Side-chain changes in a nanobody modelled against a T9SS sorting domain protein

The target was a T9SS type A sorting domain-containing protein from a Balneolaceae bacterium: MLKFSAGGEFLYAATQGEGVFRYQLREVVTTSTEPSLDVPKQIRLNQNYPNPFNPSTVIRYSLAQAAMVQLEVFDTSGRKVATLVHRHKAAGEHTVTFDASKLSSGIYLYKLNANGHQISRKMTLVK

The starting nanobody, numbered sequentially along its chain, was: QVQLQESGGGLVQAGGSLRLSCAASGNISSLLFMGWYRQAPGKEREFVAAIFDDGETDYADSVKGRFTISRDNAKNTVYLQMNSLKPEDTAVYYCASEFLRYWGQGTQVTVSS

A model of the two together, with the target as the first chain:
Amino acid sequence: MLKFSAGGEFLYAATQGEGVFRYQLREVVTTSTEPSLDVPKQIRLNQNYPNPFNPSTVIRYSLAQAAMVQLEVFDTSGRKVATLVHRHKAAGEHTVTFDASKLSSGIYLYKLNANGHQISRKMTLVK
Amino acid sequence: QVQLQESGGGLVQAGGSLRLSCAASGNISSLLFMGWYRQAPGKEREFVAAIFDDGETDYADSVKGRFTISRDNAKNTVYLQMNSLKPEDTAVYYCASEFLRYWGQGTQVTVSS
């Protein structure tokens, strides 16, 4: 597990199937304490693409710091129909594919929980 | 914390109409959706209708064409217009926010034949 720090070291993780990030040693200019393009400023959950979708879609999310992540899908009855992510993830951008081939057309909700934050969005399955 | 208050229930003859209201209080300005659920005696609570923050709606098959959900953002209130009521629509109707996190206390709807 690697952490990004503005203080002068850094890091890189090659993960199973995930992107590889490299932070060289501390940017010679710690003036990059402004958010960089490679490290998200805050947790974010993007709208799925494509939407509407059939039967697969991609969900992007980002983490400002490493966290235990839960990304779950629910129907409008409140039933959980899928768990897409339930594991520790590094800071940075992530993607996951949702395959809804066994579900009926309709509106579904997906919810990201990480670091005490919860973000939700809806997506539309059209078969 | 969010508090939800249902109103508008009552006794109505089959074929009649009722309009339910769900007024929300507290800080709910960013809720993804609001919805109606119902529970008849001896049965599990079931989904009836939902309206999302973008205005999209969804309905249970049993109420499509008879019920209409709508929203008044200025009043922070969601409505359920119930037409062509049947005895099987008899239930306590609850409004709820996304993922069933906040619930109202329920309003009784009784449809006599």

All structures and outcomes described here were computed, and none was measured at the bench.

The first candidate, F52V/F99E, was a far poorer predicted binder than the starting design, which served as the baseline. In the baseline, F52 in CDR2 lay against target I107, L109 and K122, and F99 in CDR3 against target F74, L109, K111 and S120. The model could not place the candidate reliably. Shrinking one aromatic side chain and replacing the other with a charged one probably removed much of the hydrophobic contact around target L109, though the two effects could not be separated.

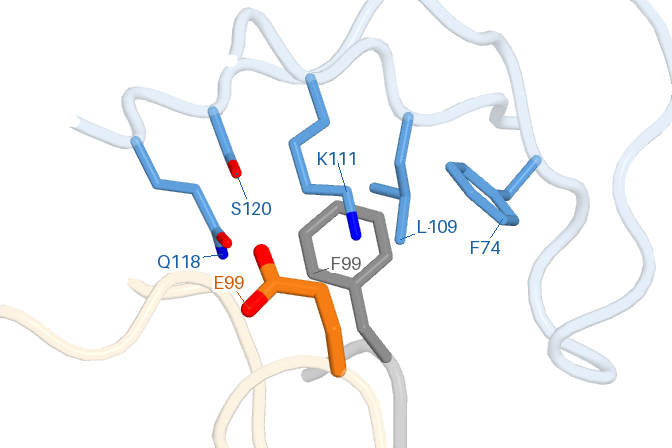
F99E laid onto the earlier design's pose by target F74, L109, K111 and S120, with the old side chain gray, the new one orange and target residues blue. Throughout, dashed lines are the polar contacts of just the one model drawn; some don't hold up in repeat predictions, and the text doesn't count them.

F33Q/F99I was predicted to weaken binding greatly. F33, in CDR1, had rested on target L109, so both changes removed a ring from that leucine's surroundings, and no dependable complex emerged. A polar glutamine and a smaller, branched isoleucine together may have covered it poorly.

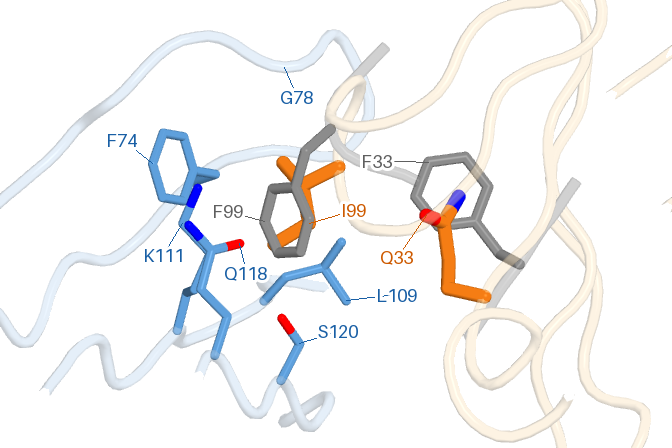
F33Q/F99I with target F74, G78, L109, K111 and S120.

With S29F/M34I, predicted affinity increased, and the candidate became the baseline. Neither CDR1 position made a consistent contact with the target before or after, so contacts did not explain the gain. An effect on the loop's shape was possible, but neither change could be credited alone.

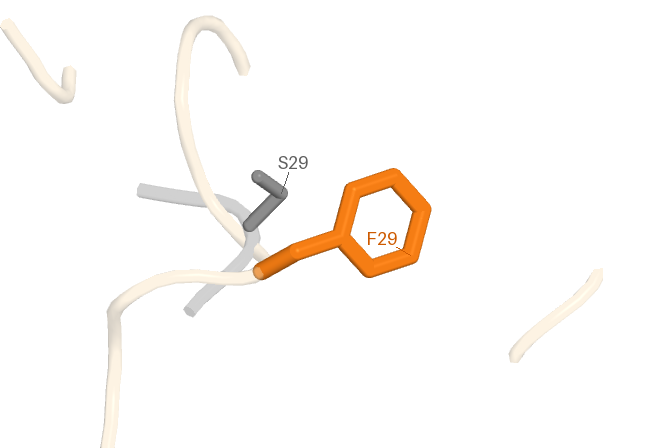
S29F, with no target residue near enough to be drawn.

E56Q/D58W, in CDR2, was less likely to bind, by the model. Binder E56 had touched target I107 and formed a salt bridge with target K122, whereas the neutral glutamine met that lysine through packing and a hydrogen bond. Binder D58 had hydrogen-bonded to target T76; the tryptophan lay on target G106 and I107 instead, and binder F52 lost contact with target L109. The added bulk apparently did not repay these losses.

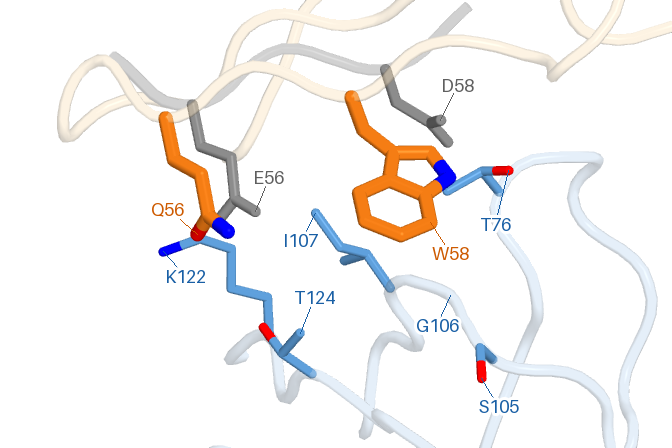
E56Q/D58W with target T76, G106, I107 and K122.

The single change F99Y was predicted to be very harmful. Although it added only a hydroxyl to the ring lying among target F74, L109, K111 and S120, the model no longer settled on a binding mode. The site may have lacked room for the hydroxyl, or a partner to offset the cost of burying it.

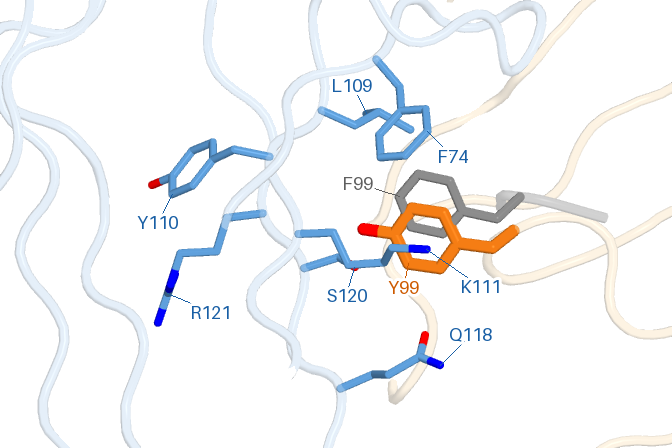
F99Y laid onto the earlier design's pose, near target F74, L109, K111 and S120.

Predicted affinity fell sharply with F52V/F99V, which also yielded no trustworthy complex. Valine kept both positions nonpolar but was probably too short to span the target surfaces the rings had covered, from I107 and K122 on one side to F74 and K111 on the other. Hydrophobicity alone did not seem sufficient for this pair.

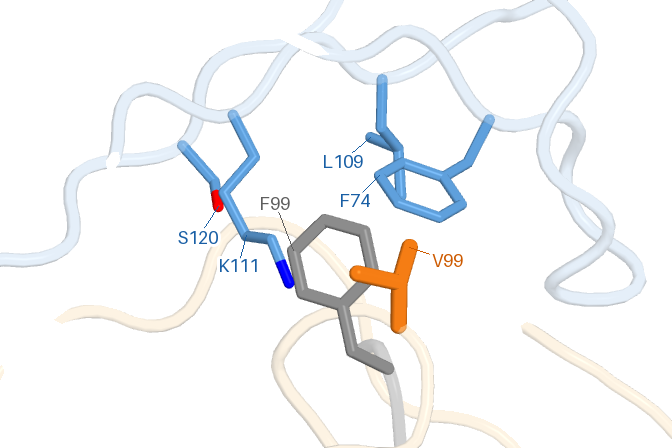
F99V with target F74, L109, K111 and S120.

L32E/D58F gave a much poorer predicted binder. L32, in CDR1, had lain along target L109, S120 and R121, and binder D58 had supplied the hydrogen bond to target T76. The candidate's placement was too uncertain to assign new contacts. A charge beside the target leucine, the loss of a polar group at 58, or both could have been responsible.

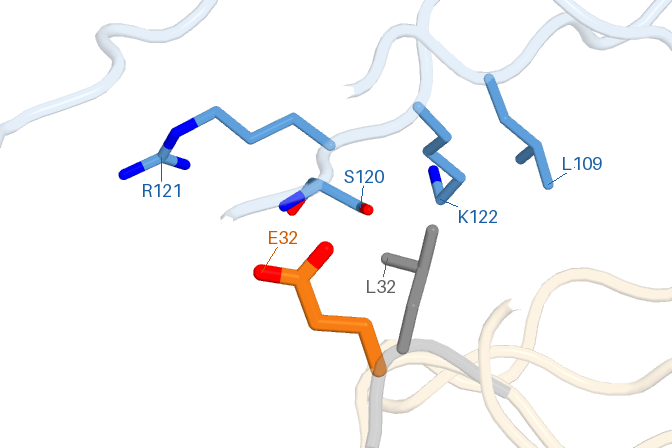
L32E laid onto the earlier design's pose, beside target L109, S120, R121 and K122.

F33A was predicted to weaken binding severely, leaving the model without a reliable arrangement of the two chains. The binder's phenylalanine had contacted only target L109, yet reducing it to a methyl group was enough. Position 33 appeared to need some bulk, either to cover that leucine or to support neighboring binder side chains.

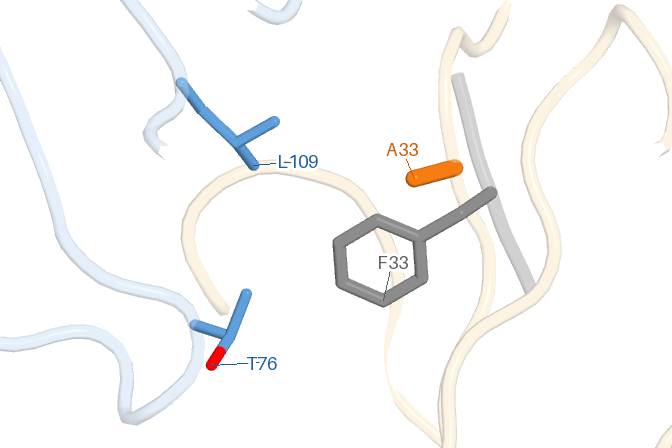
F33A with target T76 and L109.

F33M/D53H was a better predicted binder and was carried forward as the baseline. The methionine only grazed target T76 and L109, where the phenylalanine had sat against L109, and position 53 in CDR2 made no lasting contact as either residue. A ring at 33 was therefore dispensable here, perhaps because methionine retained nonpolar bulk in a flexible form. The contacts did not account for the gain or show which change produced it.

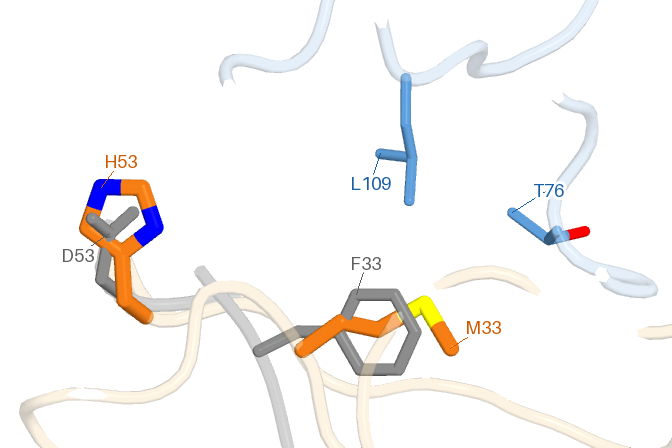
F33M/D53H with target T76 and L109.

E98S, in CDR3, made the nanobody far less likely to bind, by the model. The glutamate had merely brushed target L109, and the serine made no regular contact. So small a loss did not explain so large an effect; the glutamate may have helped hold the loop that presented binder F99.

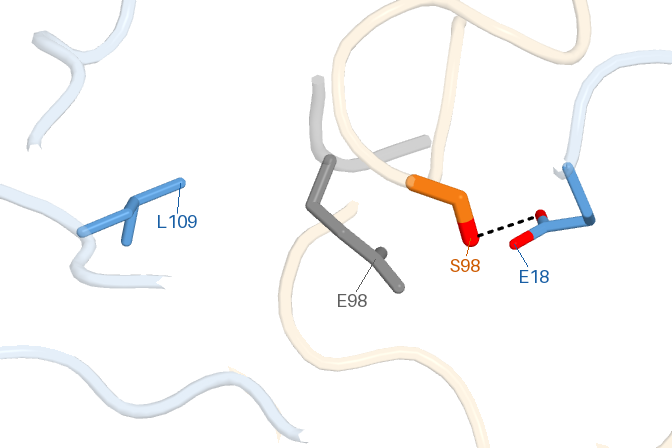
E98S with target E18 and L109.

Predicted affinity decreased with M33F/E56D. The restored phenylalanine again lay on target L109. The aspartate kept the salt bridge and packing with target K122 but, being one carbon shorter than glutamate, no longer reached target I107. That loss may have mattered, although the reversion at 33 could also have contributed.

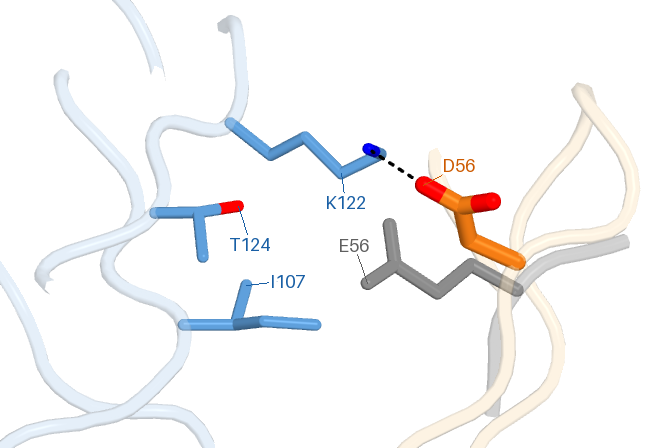
E56D with target I107, K122 and T124.

T57I, in CDR2, was predicted to be harmful. The threonine had made marginal contact with target I107, while the isoleucine made no persistent contact and the nanobody shifted on the target. Replacing the hydroxyl with a larger nonpolar group may have disturbed the segment bearing binder E56 and D58.

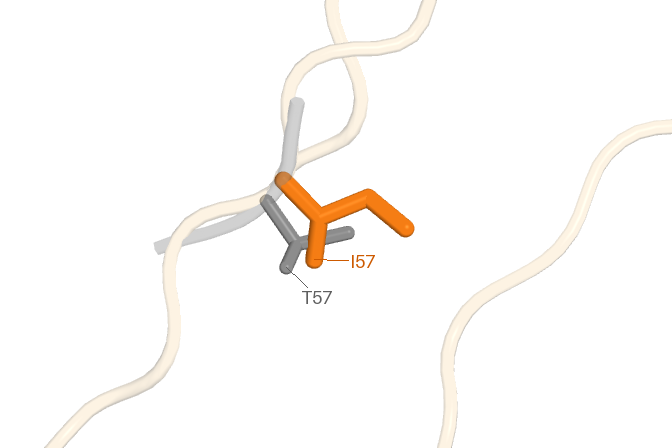
T57I, with no target residue close enough to be shown.

M33L/L100N lowered predicted affinity substantially. Leucine at 33 still skimmed target L109 but no longer T76. L100, in CDR3, had rested on target G78, a contact the asparagine did not keep. Elsewhere, binder D58 gained a hydrogen bond to target T76, and binder E56 lost its packing against target K122. A glycine leaves backbone exposed for a nonpolar side chain to lie on, so losing that fit was a plausible cause, though not an isolated one.

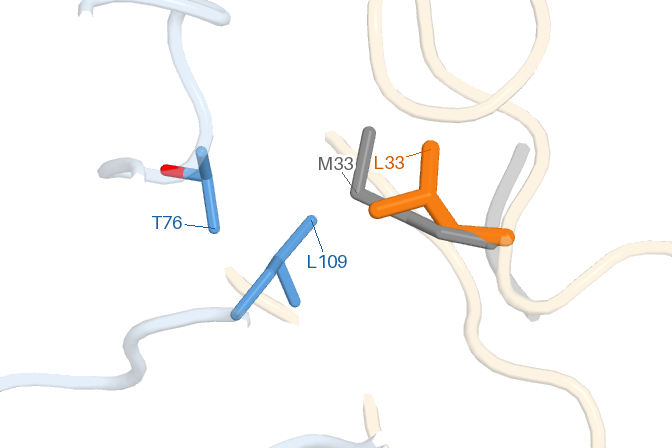
M33L with target T76 and L109.

E56L/L100F was predicted to weaken binding. Leucine at 56 preserved packing with target I107 and K122 but could not form the salt bridge. Phenylalanine at 100 left target G78 and only glanced off S77. Both replacements were hydrophobic, yet each gave up an interaction, suggesting that charge at 56, shape at 100, or both mattered.

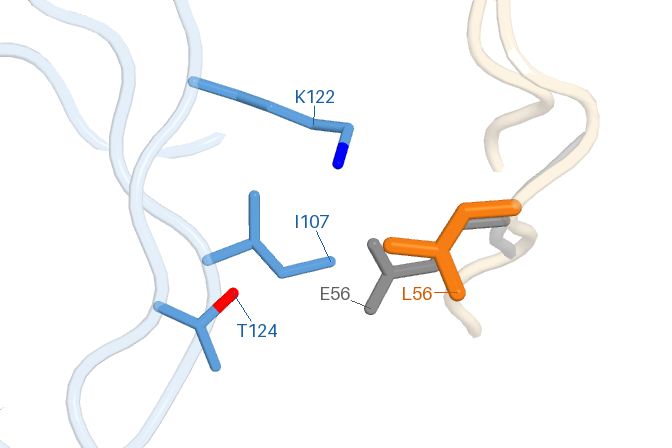
E56L with target I107, K122 and T124.

The candidate E56D/D58G was a markedly poorer predicted binder. Aspartate at 56 again held target K122 and missed I107, while glycine removed the side chain at 58 that had also touched I107 in this baseline. The target isoleucine thus lost contact from both positions, and the glycine may have loosened the binder's backbone. The fall exceeded that with M33F/E56D, pointing to D58G without isolating it.

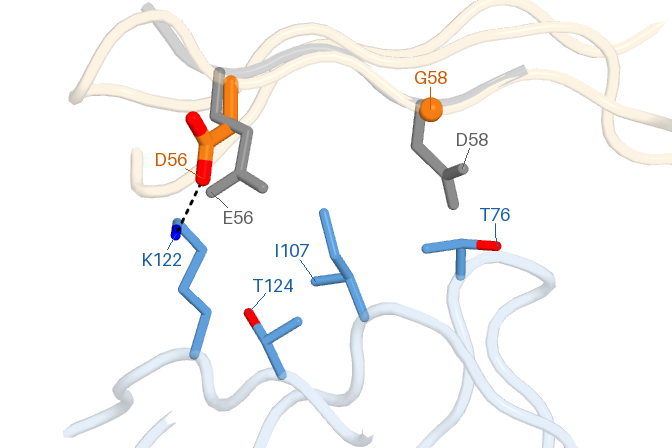
E56D/D58G with target T76, I107 and K122.

With L32E/T57R, predicted affinity dropped steeply. Glutamate at 32 stayed against target S120 and R121 and added packing and a backbone hydrogen bond with K122, but it lost the leucine's contact with target L109. Arginine at 57 gave up the light touch on target I107, and the binder's framework residue F47 lost contact with target S77. As with L32E/D58F, uncovering the target leucine was a possible cause, but T57R may have shared the cost.

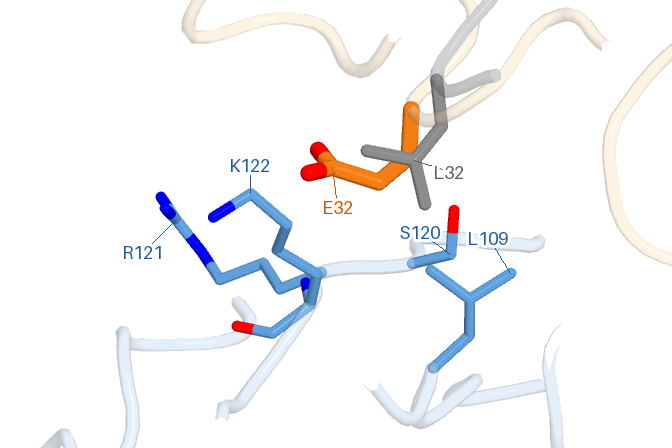
L32E with target L109, S120, R121 and K122.

F99I alone was less likely to bind, by the model. The isoleucine maintained contact with target F74, L109 and K111 but not S120, suggesting that an aliphatic side chain filled only part of the site. The penalty was milder than for F33Q/F99I, which hinted that F33Q had been costly, although the baselines differed.

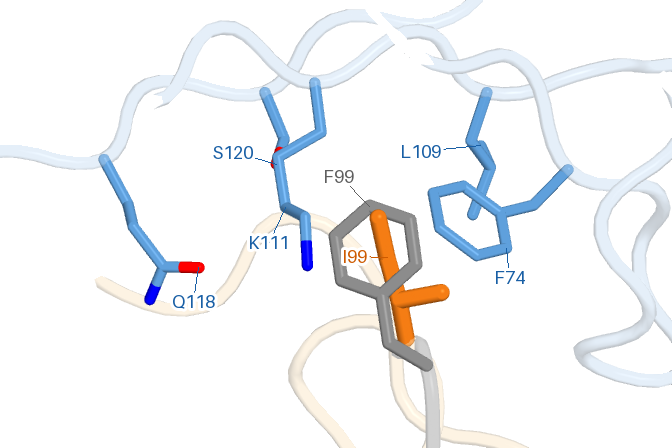
F99I with target F74, L109, K111 and S120.

L31F, in CDR1, was predicted to strengthen binding and was retained. Neither side chain engaged the target consistently, and binder F47 and E56 lost their packing against target S77 and K122, respectively, although the E56 salt bridge remained. The contacts offered no explanation for the improvement.

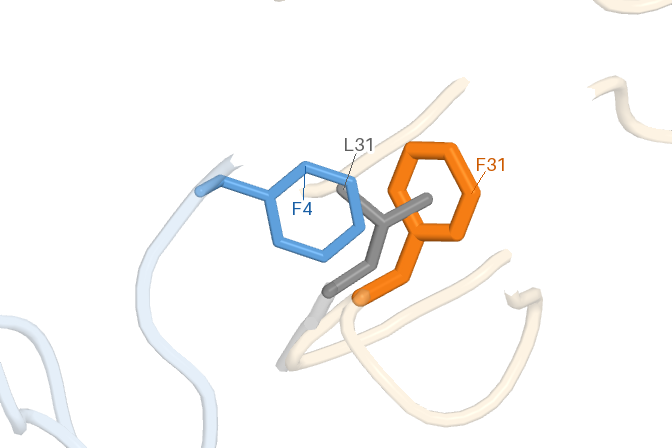
L31F near target F4, with the old binder laid onto the new pose.

This candidate was the best overall. Carrying S29F, L31F, F33M, M34I and D53H, it was a far better predicted binder than the starting design, and its interface was modelled with confidence.

Its sequence was: QVQLQESGGGLVQAGGSLRLSCAASGNIFSFLMIGWYRQAPGKEREFVAAIFHDGETDYADSVKGRFTISRDNAKNTVYLQMNSLKPEDTAVYYCASEFLRYWGQGTQVTVSS

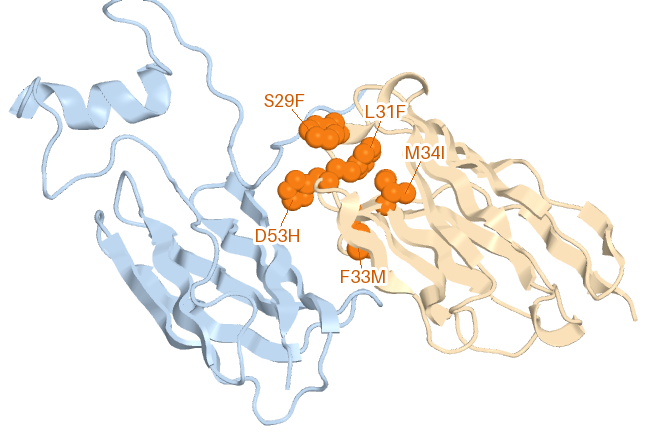
The final complex, with the target pale blue, the binder pale orange and side chains differing from the start shown as orange spheres.

Taken together, the predictions favored nonpolar cover of the target's strand surface around F74, I107 and L109, supplied by binder L32, F52 and F99. The clearest preference was for phenylalanine at 99, where both tyrosine and isoleucine were poorer on their own; L32 and F52 were changed only in combination. Beside this patch, binder D54 and E56 formed salt bridges with target K122, and glutamate at 56 combined charge with enough length to reach target I107, which binder D58 also touched. On the target's loop, binder L100 lay on G78, while framework F47 rested on T76 and framework Y37 hydrogen-bonded to its backbone. D54, F47 and Y37 were never varied.

The predictions also favored keeping binder T57 and E98, despite their slight contacts, and a sizeable nonpolar residue at 33, with methionine in the best design. They argued against alanine at 33 and, less directly, against charge at 32, shortening or neutralizing E56, an aromatic residue or glycine at 58, and asparagine or phenylalanine at 100. The predicted gains came from candidates that left the main contact residues intact and altered CDR1 and CDR2 positions with little or no target contact in the final complex.